Reading side-chain swaps in a minibinder for a UpxY antiterminator

The target is a UpxY family transcription antiterminator from Cryptobacteroides, or possibly one domain of it.

Target sequence: MDTINKGETRNQWYAMRATYRRELIAKTLLDQSGIENYIPMYRRMKVHGGRKKQVMAPAVHNLIFVHSTRETIREFKKTVPFLQYMMDKSKGPEVSPIIVPDKDMESFMKVVQVCQEDLEYMPVGDRSFPAGARVRINGGQLDGVEGVLVRTGKSKDKKLVVTLSGVLSVAATISPSSVEILNAGHETKVCE

Starting binder sequence: SEKERIMREFREEFMRKLQRLFDKLDKNAENDEDYDELLEEILKEIIKMRREFMRKMRRVRAQ

Co-folded model of the target and the binder:
Amino acid sequence: MDTINKGETRNQWYAMRATYRRELIAKTLLDQSGIENYIPMYRRMKVHGGRKKQVMAPAVHNLIFVHSTRETIREFKKTVPFLQYMMDKSKGPEVSPIIVPDKDMESFMKVVQVCQEDLEYMPVGDRSFPAGARVRINGGQLDGVEGVLVRTGKSKDKKLVVTLSGVLSVAATISPSSVEILNAGHETKVCE
Amino acid sequence: SEKERIMREFREEFMRKLQRLFDKLDKNAENDEDYDELLEEILKEIIKMRREFMRKMRRVRAQ
Repeated sequence: MDTINKGETRNQWYAMRATYRRELIAKTLLDQSGIENYIPMYRRMKVHGGRKKQVMAPAVHNLIFVHSTRETIREFKKTVPFLQYMMDKSKGPEVSPIIVPDKDMESFMKVVQVCQEDLEYMPVGDRSFPAGARVRINGGQLDGVEGVLVRTGKSKDKKLVVTLSGVLSVAATISPSSVEILNAGHETKVCE
Repeated sequence: SEKERIMREFREEFMRKLQRLFDKLDKNAENDEDYDELLEEILKEIIKMRREFMRKMRRVRAQ
């Protein structure tokens, strides 16, 4: 049994849901408590008083990632009951909270930050992307990002796919100057 | 225990108040109103409510 997955010895990234678009409320309360968290955001235009204004909005409804221990989250949830763990069902009959590996989370956040306009989000239940090589990007704004690099059929553009298992995948169209091959031939799937 | 019962009652009161604020927000989320401004006002109230709740819980635990 992996004691790290029990959350008492270090912070881990938990994938969580805040029902009915309450992820921004959850974020505000987590920030108030000093608990690190992340919501993927996108830029949209809002009309306010007859003027156009750019605002940031959650890119995926109900989704928030929390970087903390299970004990801290347990205490927090006593006053924030709409914040719930997303569950990992891949380990047979036993169901446990989804923990996102730190490197995957770092890659995801960086891709979202850099590639706002060219992102495709693939939620749980979507079909997998085609197989491709697992790579690390060297150089540029995506330096250090890891994902699966796939070709998009008719285009010379490539997609870098970062998958958070059991949660979602994000695909960004990129033109990387240099990549390092980590593993060849991975098929990426998002489990429900 | 008496502490656990009192703390549970505080949590239930807080959650009831929170639900009322959520109902207000949900009504306006389906209209042409300025959702961001209403959300900002509601968040300020939630922060105050949670701060007071946490203070009450600390006081009960210290007894």

All structures and binding changes described here are computational predictions, not laboratory observations.

Q: The starting binder is our first reference, the design to beat. What happens when its Asp36, early in the second helix, is swapped to Trp?

A: Predicted binding is about unchanged, and Asp36 stays. The aspartate forms a salt bridge with target Lys46, which a neutral indole cannot do. The candidate has no reliable pose, so contacts cannot explain the tie.

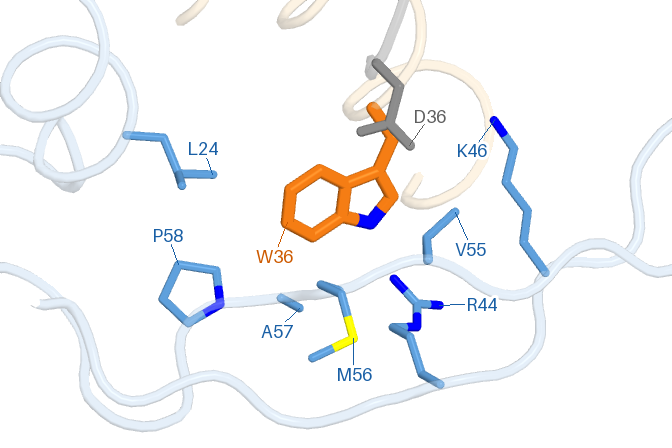
Asp36 to Trp, with the old side chain in gray, the new one in orange and target residues, including Arg44 and Lys46, in blue. Here and below, any dashes link polar atoms that lie close in one sampled model; only those that persist from model to model count as bonds in the text.

Q: Does swapping binder Arg51 to Lys, farther along that helix, make a difference?

A: The prediction stays level, so the reference stands. Both side chains are positive and only graze target Gln32, which may be why they are interchangeable. A new contact between binder Glu33 and target His48 brings no evident benefit.

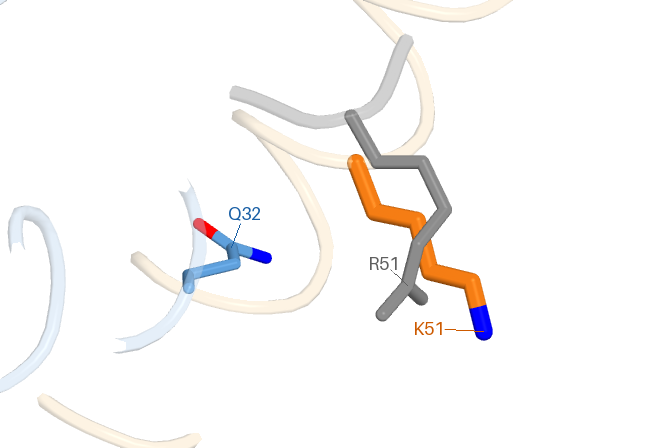
Arg51 to Lys beside target Gln32.

Q: What about Arg11 to Gln, in the binder's first helix?

A: This is a predicted gain, and the candidate becomes the reference. Arg11 lies against target Lys78, putting like charges together, whereas the neutral glutamine hydrogen-bonds to that lysine's backbone. Less repulsion and a well-placed amide plausibly outweigh the contacts lost elsewhere: binder Phe22 with target Ile25, and binder Arg50 with target Ser33 and Phe76.

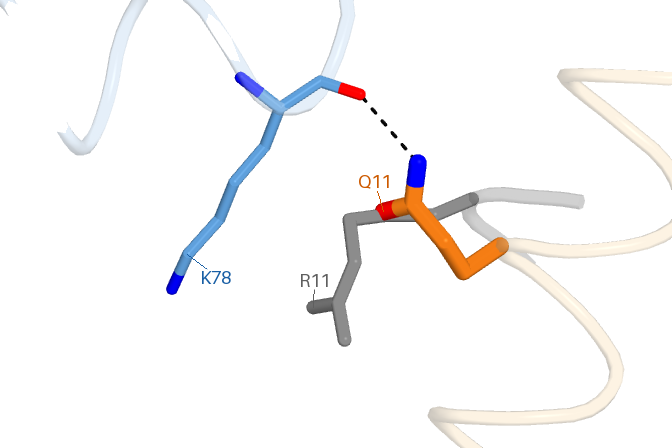
Arg11 to Gln beside target Lys78.

Q: With Gln11 in place, how does Leu43 to Arg fare in the binder's second helix?

A: It brings a predicted loss and is dropped. Leu43 rests on target Ile25 and Thr28, a helical surface suited to a nonpolar partner. The candidate cannot be placed with confidence, but burying a charge there is probably costly.

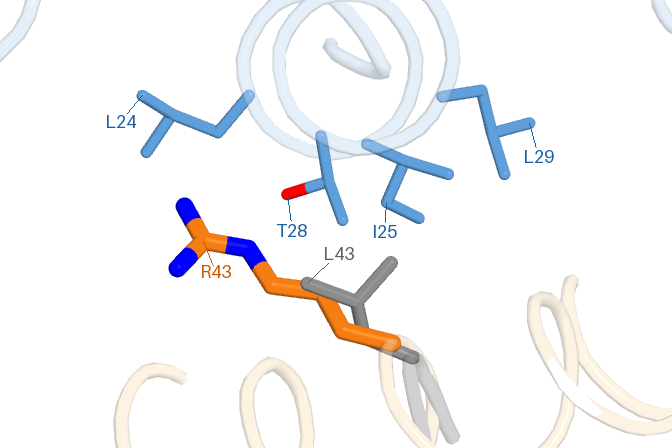
Leu43 to Arg with target Leu24, Ile25, Thr28 and Leu29.

Q: Near the start of the binder's second helix, what does Glu33 to Asp do?

A: The result is a predicted loss. Glu33 lies against target Lys46, and aspartate offers the same charge on a shorter arm. Reach may therefore matter, though the candidate's pose is too uncertain to confirm it.

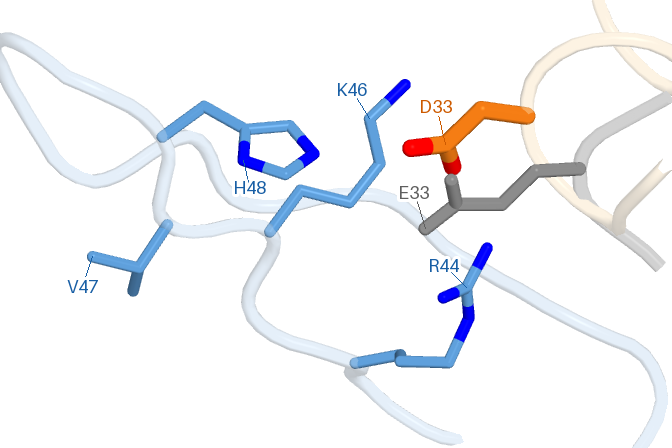
Glu33 to Asp near target Arg44, Lys46, Val47 and His48.

Q: What follows from Leu25 to Gln, late in the binder's first helix?

A: A predicted loss follows, and leucine is retained. Binder Leu25 only brushes target Ile25, and no dependable pose emerges for the candidate, so contacts explain little. Perhaps a nonpolar residue here helps hold the binder's own helices together.

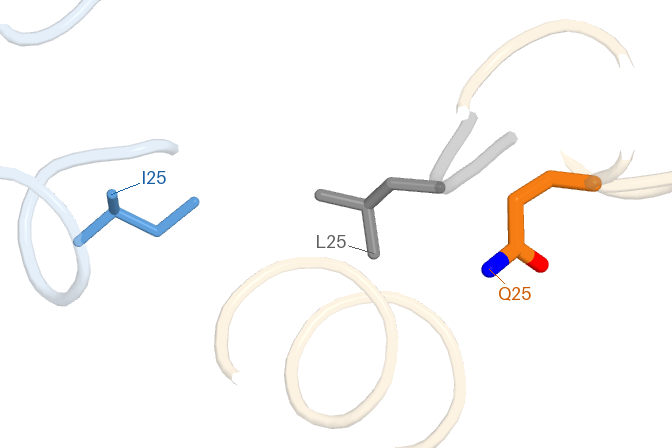
Leu25 to Gln near target Ile25, with the candidate laid onto the reference pose.

Q: Suppose binder Leu39, in the second helix, is swapped to Val. How does that compare?

A: It comes out as a predicted loss. Leucine contacts target Ile25, while the shorter valine meets target Leu24 and the binder shifts. Binder Phe14, Phe22 and Tyr35 pick up target Leu29, Ile25 and Arg21, respectively. However, the Gln11 hydrogen bond disappears, Phe14 leaves target Thr79, and binder Leu18 leaves target Pro81. Leucine's length seems to help seat the whole binder.

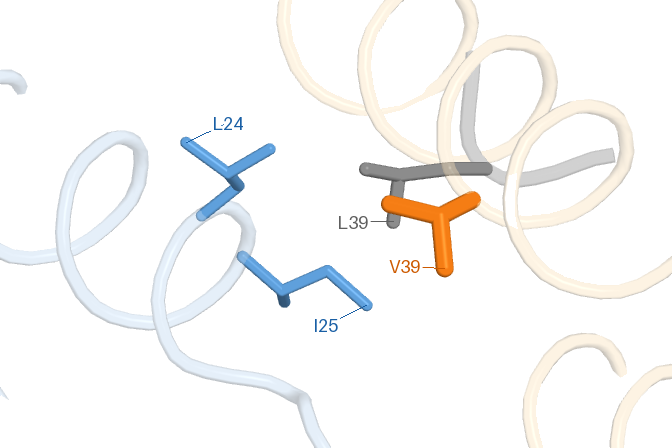
Leu39 to Val beside target Leu24 and Ile25.

Q: How does the binder respond to Ile47 to Gln, midway along its second helix?

A: The predicted loss is large. Ile47 sits against target Gln32, and the candidate has no trustworthy pose. Even a polar target residue has a carbon stem to lean on, and a compact hydrocarbon probably covers it better than a flexible amide does.

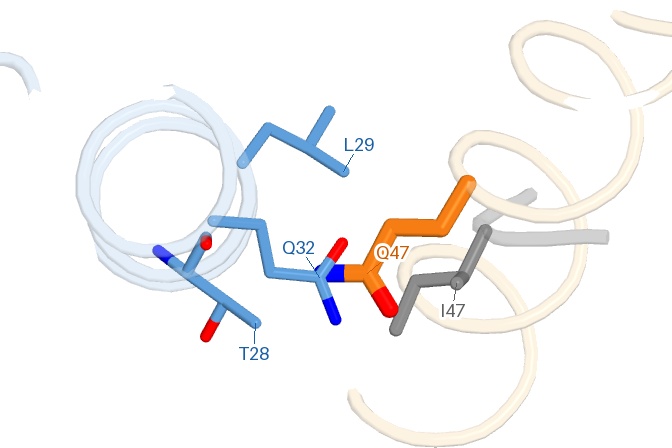
Ile47 to Gln, overlaid on the reference pose, with target Thr28, Leu29 and Gln32.

Q: Back at binder position 33, what is the effect of Glu33 to Gln?

A: This swap gives a predicted loss, so Glu33 remains. Glutamine gives up the contact with target Lys46 and just skims Val47. New contacts from binder Gln11 to target Lys78 and binder Tyr35 to target Arg21 do not compensate. Taken with the aspartate result, this suggests that the positively charged strand favors both glutamate's length and its charge.

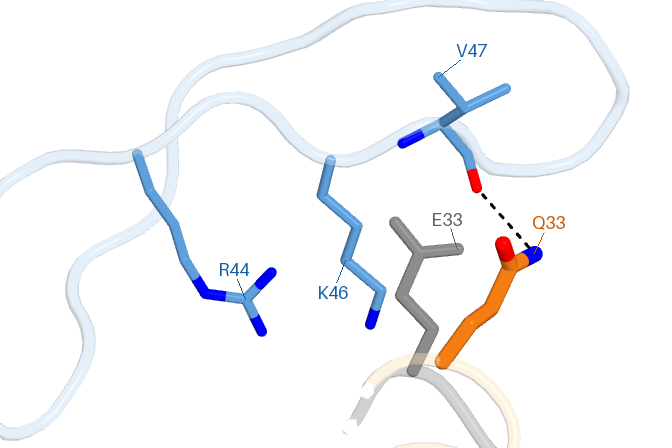
Glu33 to Gln near target Arg44, Lys46 and Val47.

Q: What does Leu25 to Glu do in the binder's first helix?

A: It produces a predicted loss. A faint contact with target Ile25 becomes a faint one with target Arg21, and the pose moves. Binder Met7 and Phe10 reach target Lys78 and Thr79, while binder Phe14 slides from Thr79 to Pro81. Binder Leu18 and Phe22 lose target Pro81 and Phe82. Both polar replacements are consistent with leucine having a supporting structural role.

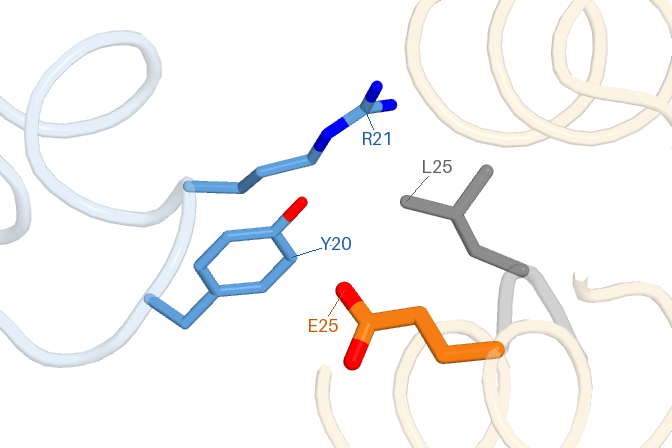
Leu25 to Glu near target Tyr20 and Arg21, with the reference laid onto the candidate's pose.

Q: How does Ile47 to Leu, a swap between isomers in the binder's second helix, turn out?

A: The candidate shows a predicted loss, smaller than with glutamine. Isoleucine leans on target Gln32, but where leucine would sit is uncertain. The comparison suggests that nonpolar character helps here and that isoleucine's particular branching matters too.

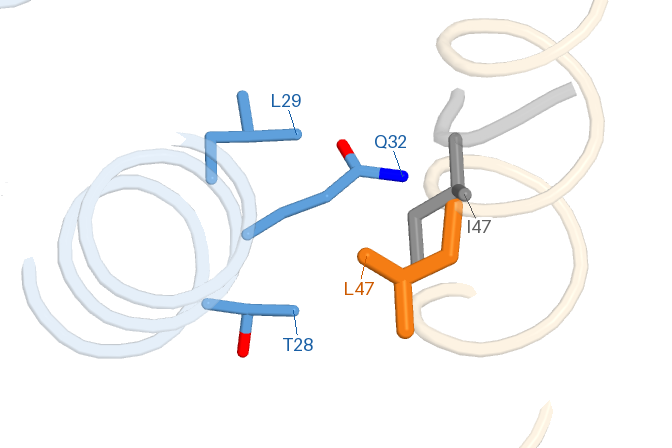
Ile47 to Leu with target Thr28, Leu29 and Gln32.

Q: What if the binder's first helix takes Gln11 to Met?

A: That is a predicted loss, and Gln11 is kept. Methionine hardly reaches target Lys78 and cannot reproduce the hydrogen bond to its backbone, although binder Arg50 regains its bond to target Ser33. Being neutral is apparently not all that glutamine contributes, and its polar amide probably counts as well.

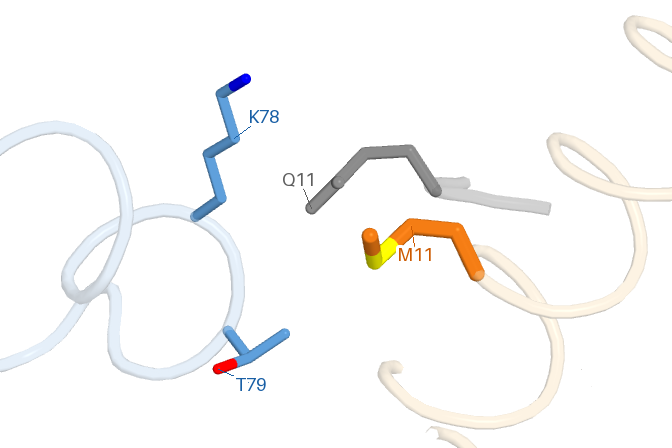
Gln11 to Met beside target Lys78 and Thr79.

Q: Where does Arg50 to Gln, in the second helix, leave the binder?

A: It leaves it with a large predicted loss. Arg50 stretches along target Leu29, Thr79 and Val80 and hydrogen-bonds to Thr79. The candidate's placement is unreliable, but glutamine is probably too short to combine that packing with a polar contact at its tip.

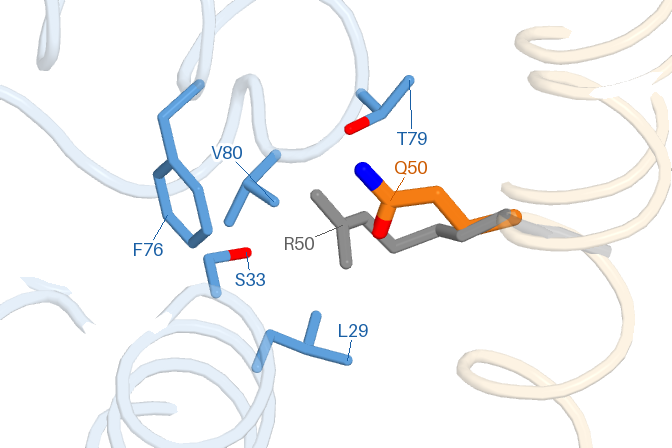
Arg50 to Gln, laid onto the reference pose, among target Leu29, Ser33, Phe76, Thr79 and Val80.

Q: What comes of Phe14 to Glu in the binder's first helix?

A: A predicted loss keeps Phe14 in place. Its ring covers target Thr79, and the candidate settles into no convincing pose. A carboxylate, which prefers water, is likely a poor substitute for that broad nonpolar face.

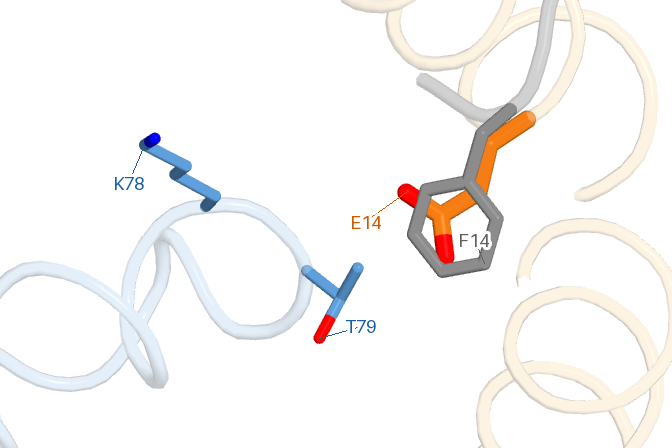
Phe14 to Glu, superimposed on the reference pose, near target Lys78 and Thr79.

Q: One turn along the same binder helix, how does Leu18 to Phe do?

A: It registers a predicted loss. Leucine touches target Pro81, whereas phenylalanine finds no lasting partner. The binder shifts, bringing its Met7, Phe10 and Phe14 onto target Lys78, Thr79 and Pro81, while Phe14 leaves Thr79 and binder Met15 leaves Pro81. The ring may be too bulky for the previous seating.

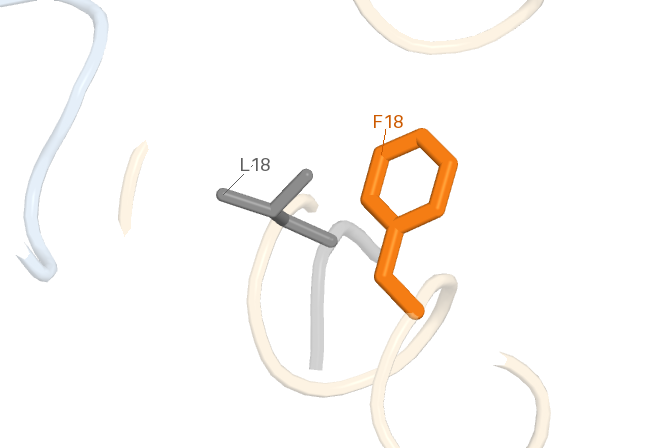
Leu18 to Phe, with the reference laid onto the candidate's pose and no target residue close enough to draw.

Q: Early in the binder's second helix, what does Glu37 to Asn change?

A: The outcome is a predicted loss. Glu37 makes only a glancing contact with target His48, and the candidate's pose is doubtful, so the contacts offer no clear cause. Losing negative charge near a basic strand could contribute, as could asparagine's weaker tendency to form helices.

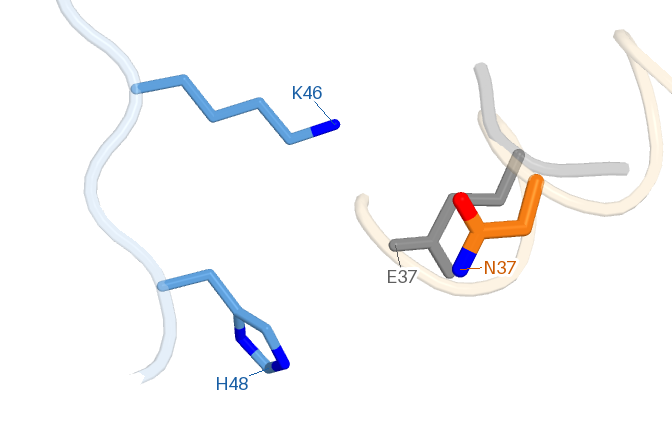
Glu37 to Asn near target Lys46 and His48.

Q: And Phe22 to Ile, in the binder's first helix?

A: The predicted gain is large, and this candidate becomes the reference. Phe22 contacts target Arg22 and Phe82, and isoleucine keeps both while adding target Ile25. A smaller, branched side chain seems to fit this patch more snugly. Binder Gln11 trades its hydrogen bond for packing against target Lys78 and Thr79, so that bond is not indispensable. Binder Met15 also reaches Thr79, while binder Leu18 and Arg50 stop packing against target Pro81 and Thr79, respectively.

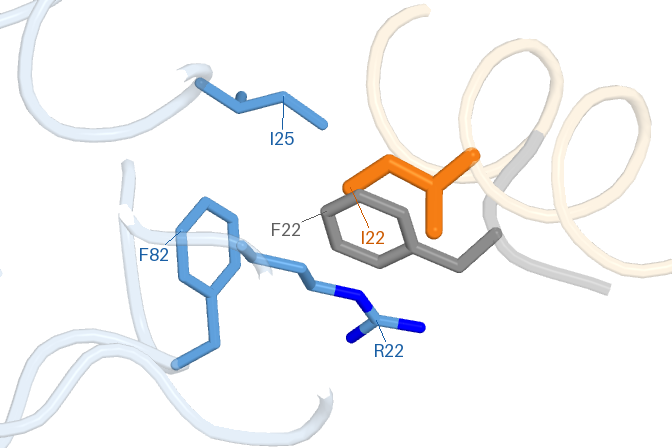
Phe22 to Ile among target Arg22, Ile25 and Phe82.

Q: With Gln11 and Ile22 carried forward, what does Met54 to Glu do late in the binder's second helix?

A: Predicted binding holds about steady, and the swap is not adopted. Methionine lies against target Gln32 and Ser33. Glutamate keeps only Ser33 but adds a hydrogen bond to it, while binder Gln11 loses its contact with target Lys78. These changes may roughly cancel.

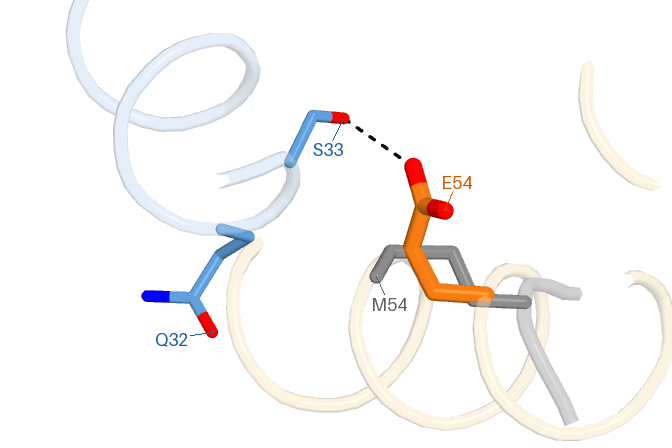
Met54 to Glu beside target Gln32 and Ser33.

The best design overall combines Arg11 to Gln with Phe22 to Ile. It shows a large predicted gain over the start, and its interface is modelled with confidence.

Final binder sequence: SEKERIMREFQEEFMRKLQRLIDKLDKNAENDEDYDELLEEILKEIIKMRREFMRKMRRVRAQ

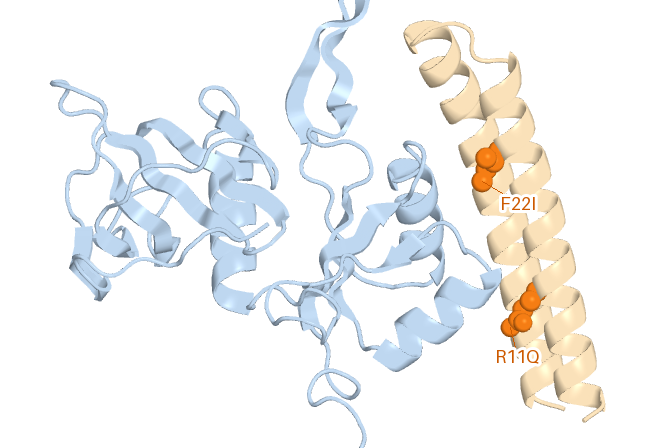
The whole final complex, with the target in pale blue, the binder in pale orange and the swapped side chains, Gln11 and Ile22, as orange spheres.

What, then, does this target want? The predictions favor a closely fitted nonpolar center. Binder Ile22 meets target Arg22, Ile25 and Phe82, while binder Leu39, Leu43, Ile46 and Ile47 cover the target helix from Leu24 to Gln32. Binder Phe14, Met15 and Phe53 gather around target Thr79. Beside them, position 50 favors a long arginine that both packs and hydrogen-bonds, and position 11 favors a neutral amide next to target Lys78.

At the rim, the modelled interface pairs binder Asp26 with target Arg22, binder Asp36 with target Arg44 and Lys46, and binder Arg61 with target Glu75. Glutamate is favored at binder positions 33 and 37, where it ends up hydrogen-bonded to target His48. Positions 36, 51 and 54 each tolerate the swap tried there.

The predictions argue against polar or charged replacements for binder Phe14, Leu25, Leu43 and Ile47, against shortening Arg50, and against trimming or neutralizing those rim glutamates. They also call for care with nonpolar swaps, since valine at 39, leucine at 47 and phenylalanine at 18 each bring a predicted loss.